Mutating a nanobody against a DOMON-like protein

The starting design is a 112-residue nanobody modelled against the strands and an adjoining loop of its target, a DOMON-like domain-containing protein from Sphingomonadales.

Target sequence: MHALVAHPDTPAKAVESVGVQLARGGPRELWLEFHVRSSGALLLPEEKAPVRAGGLWQTTCFELFVQPEGAEQYWELNFSPSFEWAAYRFDRYREGMRALPFRDPEIWISSADKHFFLSIEALPELPASNLRLGASAVIEENDGTKSFWALGHPPGKPDFHHKDCFALQLPAAELS

Starting nanobody: EVQLVESGGGLVQAGGSLRLSCVASGINIGDDFMAWYRQPPGNERDWVATIRGDRKSLADSVKGRFTVSRDNAKNTLYLQMNSLEPEDTATYYCWDENNEIWGQGTLVTVSS

Every structure and outcome here is computed, and none is measured. Residues are numbered sequentially along each chain, not by an antibody scheme.

Phe33 in CDR1 rests on target Ser110 and Phe117. In CDR2, Thr50 meets target Phe117, Arg52 lies against target Trp108, Arg55 lies against target Trp31 and Glu121, and Ser57 hydrogen-bonds to target Gln21 and Glu33. Trp95 and Glu97 in CDR3 cover target Ser110 to Ala112, while the framework adds aromatic packing and salt bridges. Each round mutates the best design so far, called the reference, and is judged against it.

1. Problem: Would I regret ordering R55V? Solution: Probably; predicted binding gets far worse. Arg55 in CDR2 lies along target Trp31 and Glu121, but with valine the nanobody cannot be placed reliably. A short, branched side chain may lack the reach this site needs. The starting design remains the reference.

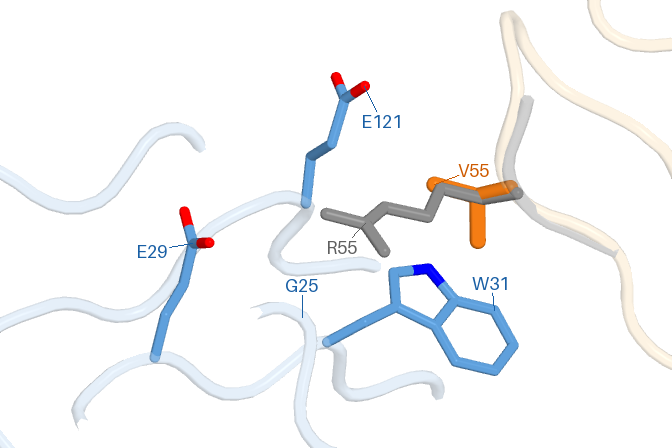
R55V is overlaid on the earlier pose near target Trp31 and Glu121, with the old side chain gray, the new one orange and target residues blue. Throughout, dashed lines are the polar contacts of just the one model drawn; the text follows the consensus of the predictions, so the two can differ.

2. Problem: Does R55K strengthen binding? Solution: Yes, it is predicted to. Lysine keeps the packing on target Trp31 but not on Glu121. Binder Trp95 and Glu97 gain hydrogen bonds to the backbone of target Ser111, while binder Arg45 loses its salt bridge to target Asp113. A long, positive side chain seems to suit position 55, though the contacts leave lysine's advantage unclear. R55K is carried forward.

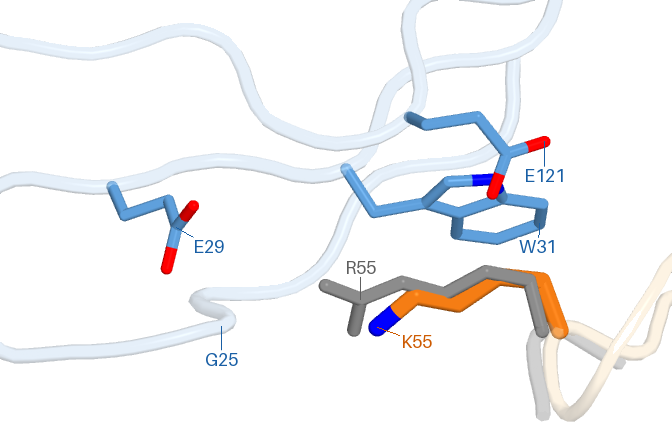
R55K is shown near target Glu29, Trp31 and Glu121.

3. Problem: Could L58N weaken the interaction? Solution: Yes, weaker binding is expected. Leu58 in CDR2 only grazes target Gln21, and asparagine only grazes target Met1. The cost may be indirect: binder Arg52 loses its salt bridge to target Glu121, and binder Asp54 now sits near that like charge. Leu58 stays.

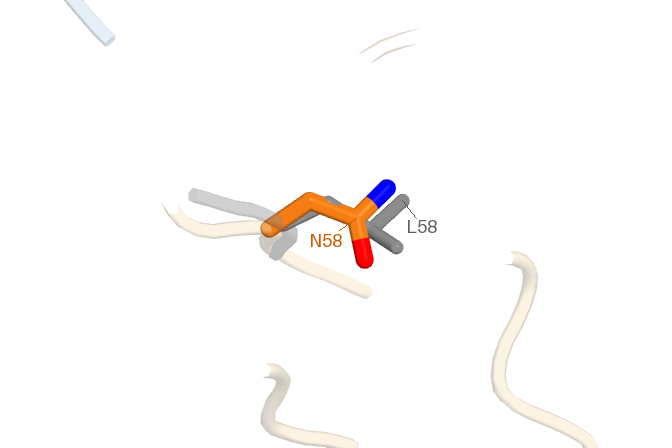
L58N is shown with no target residue near enough to draw.

4. Problem: Up, down or flat: where does binding go with L58I and E97R? Solution: Far down, by prediction, with no dependable pose. Binder Leu58 is peripheral, whereas Glu97 in CDR3 hydrogen-bonds to target Ser110 and the backbone of Ser111. Replacing an acceptor with a bulky donor could disrupt those bonds, but neither mutation is tested alone. Both are dropped.

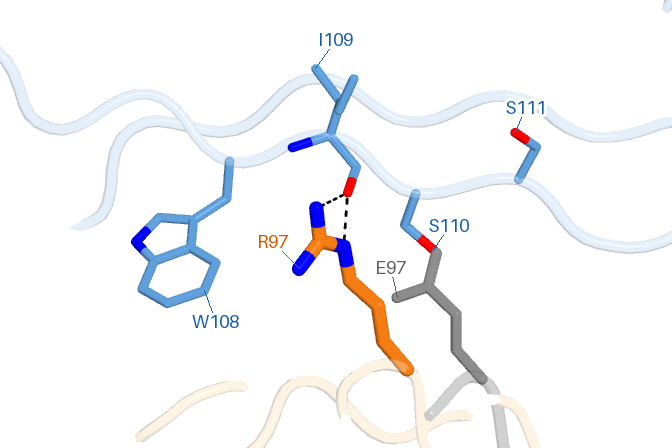
E97R is shown beside target Trp108 to Ser111.

5. Problem: Verdict on F33T? Solution: Highly detrimental to predicted binding. The binder's Phe33 ring covers target Ser110 and Phe117, and the threonine variant finds no convincing placement. A small polar group probably cannot replace that broad surface. Phe33 stays.

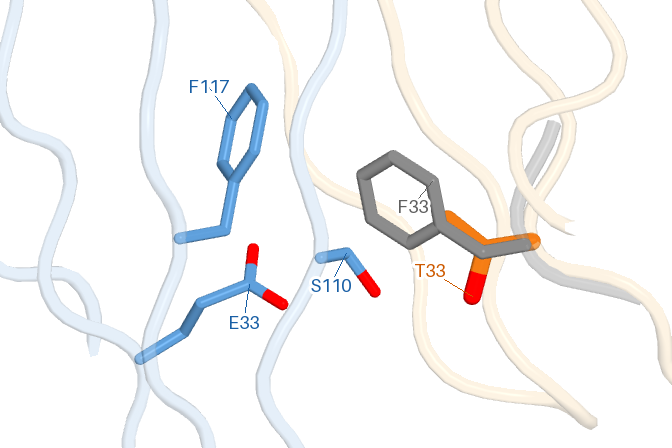
F33T is overlaid on the earlier pose near target Glu33, Ser110 and Phe117.

6. Problem: Is S57K an order I would regret? Solution: Probably; modelled binding is much worse. Ser57 in CDR2 hydrogen-bonds to target Glu33. Lysine might seem a natural partner for that acid, yet the variant's placement is uncertain, perhaps because the side chain is too long to fit. The reference stands.

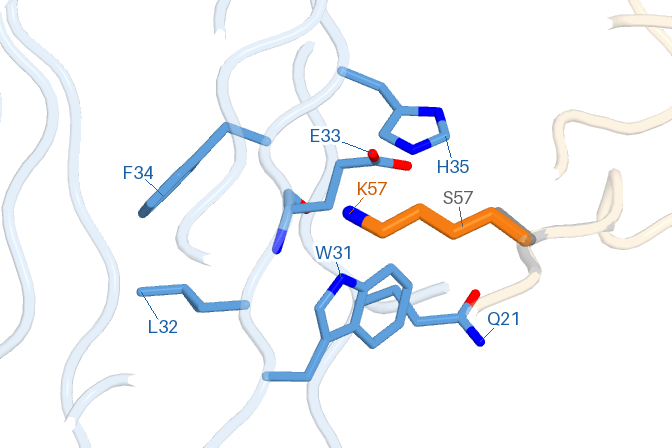
S57K is overlaid on the earlier pose near target Gln21, Trp31 and Glu33.

7. Problem: Does R52S strengthen binding? Solution: No, it is predicted to become far weaker. In the reference, binder Arg52 lies on target Trp108, hydrogen-bonds to target Ser110 and pairs with target Glu121. Serine yields no trustworthy pose, plausibly because it lacks both length and charge. It is discarded.

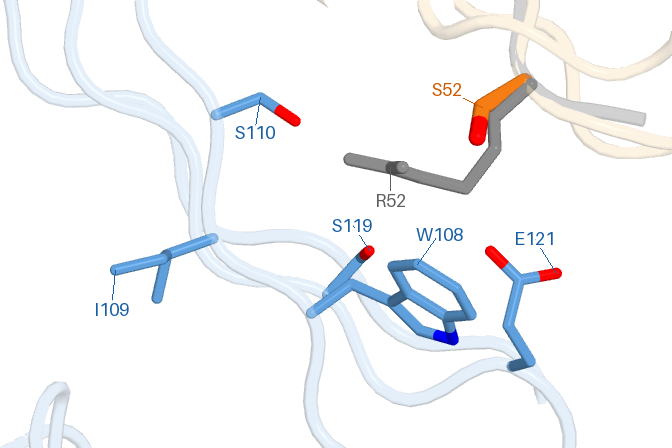
R52S is overlaid on the earlier pose near target Trp108, Ser110 and Glu121.

8. Problem: Could R52Y with E97Y weaken the interaction? Solution: Yes, a large loss is predicted. Binder Tyr52 hydrogen-bonds to target Trp31, Glu33 and Ser119, but gives up target Trp108 and the salt bridge to Glu121. Binder Tyr97 rests on target Ile109 and Ser110 without glutamate's hydrogen bonds. The new contacts apparently fail to replace the old, and either mutation could be responsible. Neither is kept.

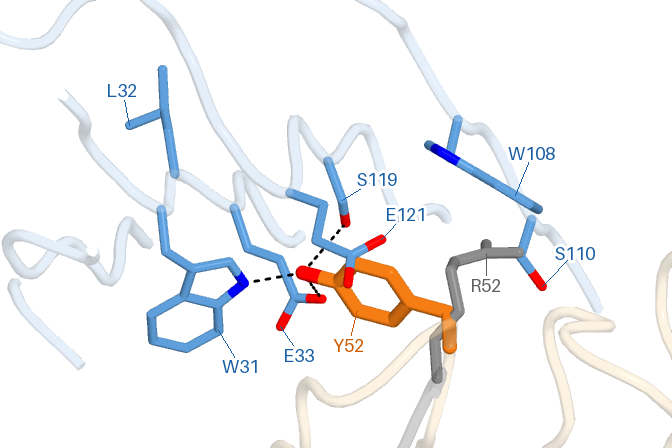
R52Y is shown among target Trp31, Glu33, Trp108, Ser119 and Glu121.

9. Problem: Does S57R send binding up, down or leave it flat? Solution: Sharply down, as computed. Binder Ser57 bonds to target Glu33, whereas arginine leaves no reliable complex to inspect. As with lysine, crowding may outweigh any charge attraction. The reference is unchanged.

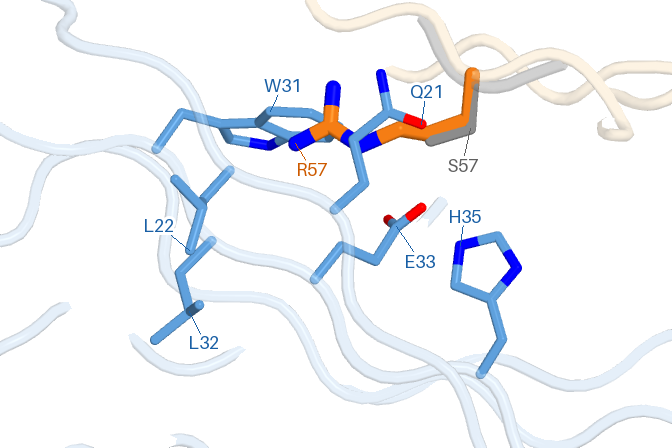
S57R is overlaid on the earlier pose near target Gln21, Trp31 and Glu33.

10. Problem: Verdict on S57V? Solution: About neutral for predicted binding. Valine trades the hydrogen bond to target Glu33 for packing against target Gln21 and Trp31. Elsewhere, binder Phe33 gains contacts and binder Tyr37 loses some. Compactness may therefore matter more at position 57 than the hydrogen bond. Valine is not adopted.

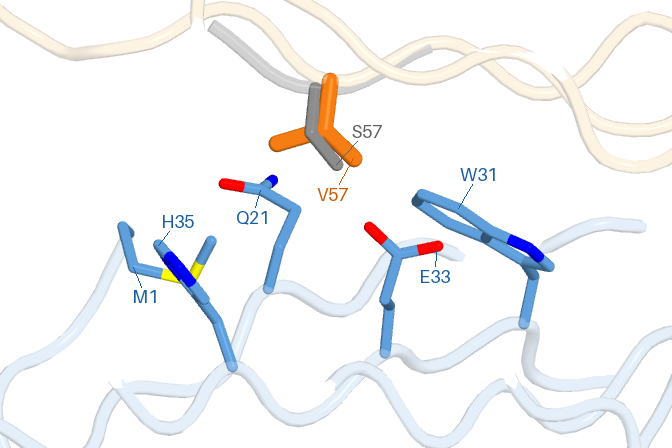
S57V is shown near target Gln21, Trp31 and Glu33.

11. Problem: Would I regret ordering R52K? Solution: No, it improves predicted binding. Lysine loses the hydrogen bond to target Ser110 but preserves the packing on target Trp108 and the salt bridge to target Glu121. Binder Phe33 spreads onto target Trp108, Ile109 and Ser119. That may help, although the same spread accompanies the neutral S57V. R52K joins R55K in the reference.

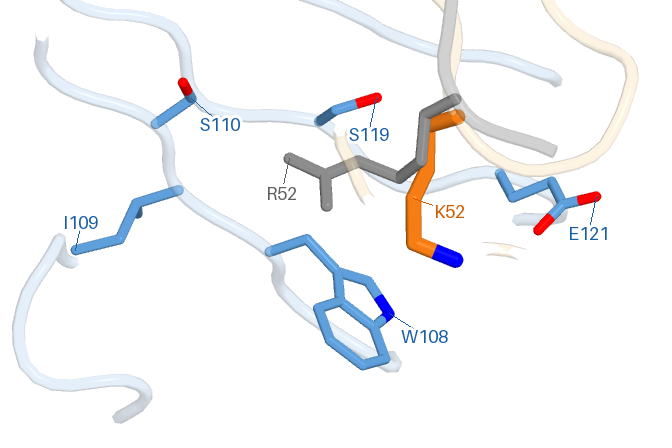
R52K is shown near target Trp108, Ser110 and Glu121.

12. Problem: Do T50L and E97L together strengthen binding? Solution: No, it is expected to be far weaker, and no credible pose emerges. Thr50 in CDR2 only brushes target Glu33 and Phe117, while binder Glu97 hydrogen-bonds to target Ser110 and Ser111. Leucine's side chain cannot make those bonds, which is a plausible cause, but T50L may also contribute. Both are dropped.

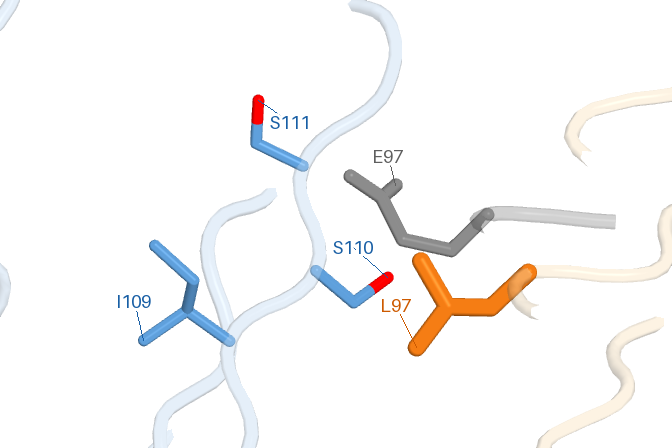
E97L is shown beside target Ile109, Ser110 and Ser111.

13. Problem: Could F33L weaken the interaction? Solution: Yes, it is predicted to weaken it greatly. Binder Phe33 touches target Trp108, Ile109, Ser110, Phe117 and Ser119, of which leucine retains only Ser110. Binder Lys52 also loses its salt bridge to target Glu121. Taken with F33T, this suggests that the site needs a broad ring and that hydrophobicity alone is insufficient. Phe33 stays.

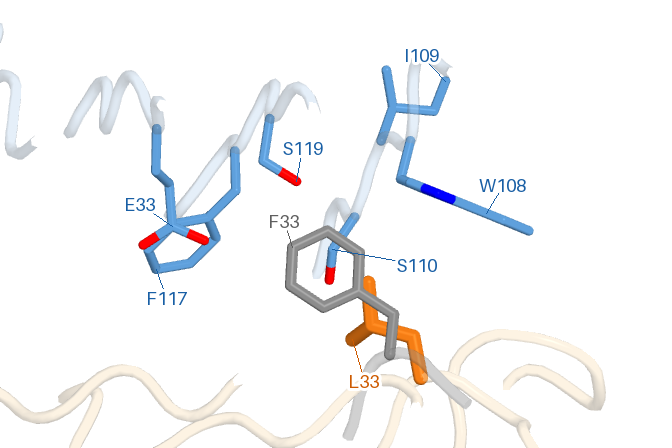
F33L is shown among target Trp108, Ile109, Ser110, Phe117 and Ser119.

14. Problem: Up, down or flat for S57Y with W95S? Solution: Predicted binding goes far down. In the reference, binder Ser57 bonds to target Glu33 and Trp95 in CDR3 covers target Ala112; the variant has no well-defined placement. Tyrosine may crowd position 57, serine may remove useful packing at 95, or both. Neither is kept.

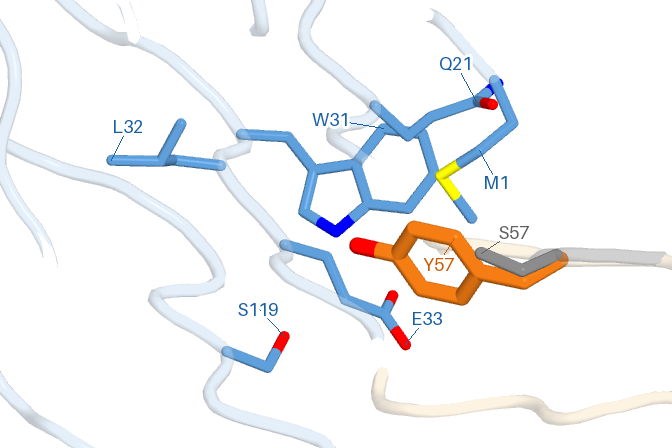
S57Y is overlaid on the earlier pose near target Gln21, Trp31 and Glu33.

15. Problem: Verdict on T50H with S57T? Solution: Beneficial to predicted binding. Where binder Thr50 hardly reaches the target, histidine hydrogen-bonds to target Glu33 and leans on target Phe117. Binder Thr57 keeps serine's bond to target Glu33 and adds one to target Gln21. These gains seem to outweigh binder Phe33 leaving target Trp108 and Ser119, though neither mutation can be credited alone. Both are kept.

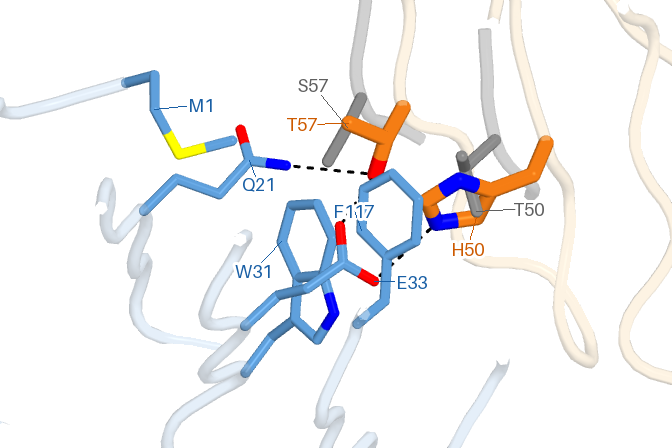
T50H and S57T are shown near target Gln21, Glu33 and Phe117.

The best design overall carries T50H, R52K, R55K and S57T, all in CDR2. Its interface is modelled with confidence, and its predicted binding is far better than the starting design's.

Final nanobody: EVQLVESGGGLVQAGGSLRLSCVASGINIGDDFMAWYRQPPGNERDWVAHIKGDKKTLADSVKGRFTVSRDNAKNTLYLQMNSLEPEDTATYYCWDENNEIWGQGTLVTVSS

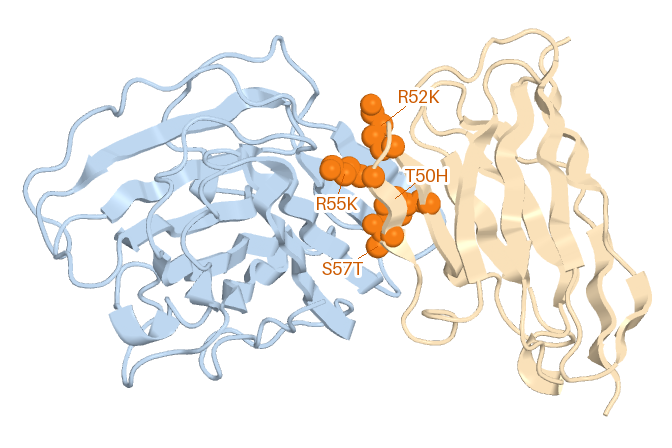
The final complex is shown with the target pale blue, the binder pale orange and the mutated side chains as orange spheres.

The predictions favor an aromatic ring at binder position 33, over target Ser110 and Phe117. They favor long, positive side chains at binder positions 52 and 55, with lysine ahead of arginine, lying against target Trp108 and Trp31 near the acidic Glu121. Facing target Glu33, they favor a compact residue at binder position 57, best as threonine paired with histidine at 50.

Binder Trp95 and Glu97 appear worth keeping, although they are changed only alongside other mutations. Framework Tyr37, Arg45, Asp46, Trp47 and Trp102 also carry the modelled interface but are untested. The predictions argue against shrinking binder residues 33, 52 or 55, putting a long or bulky side chain at 57, or replacing Leu58 with asparagine.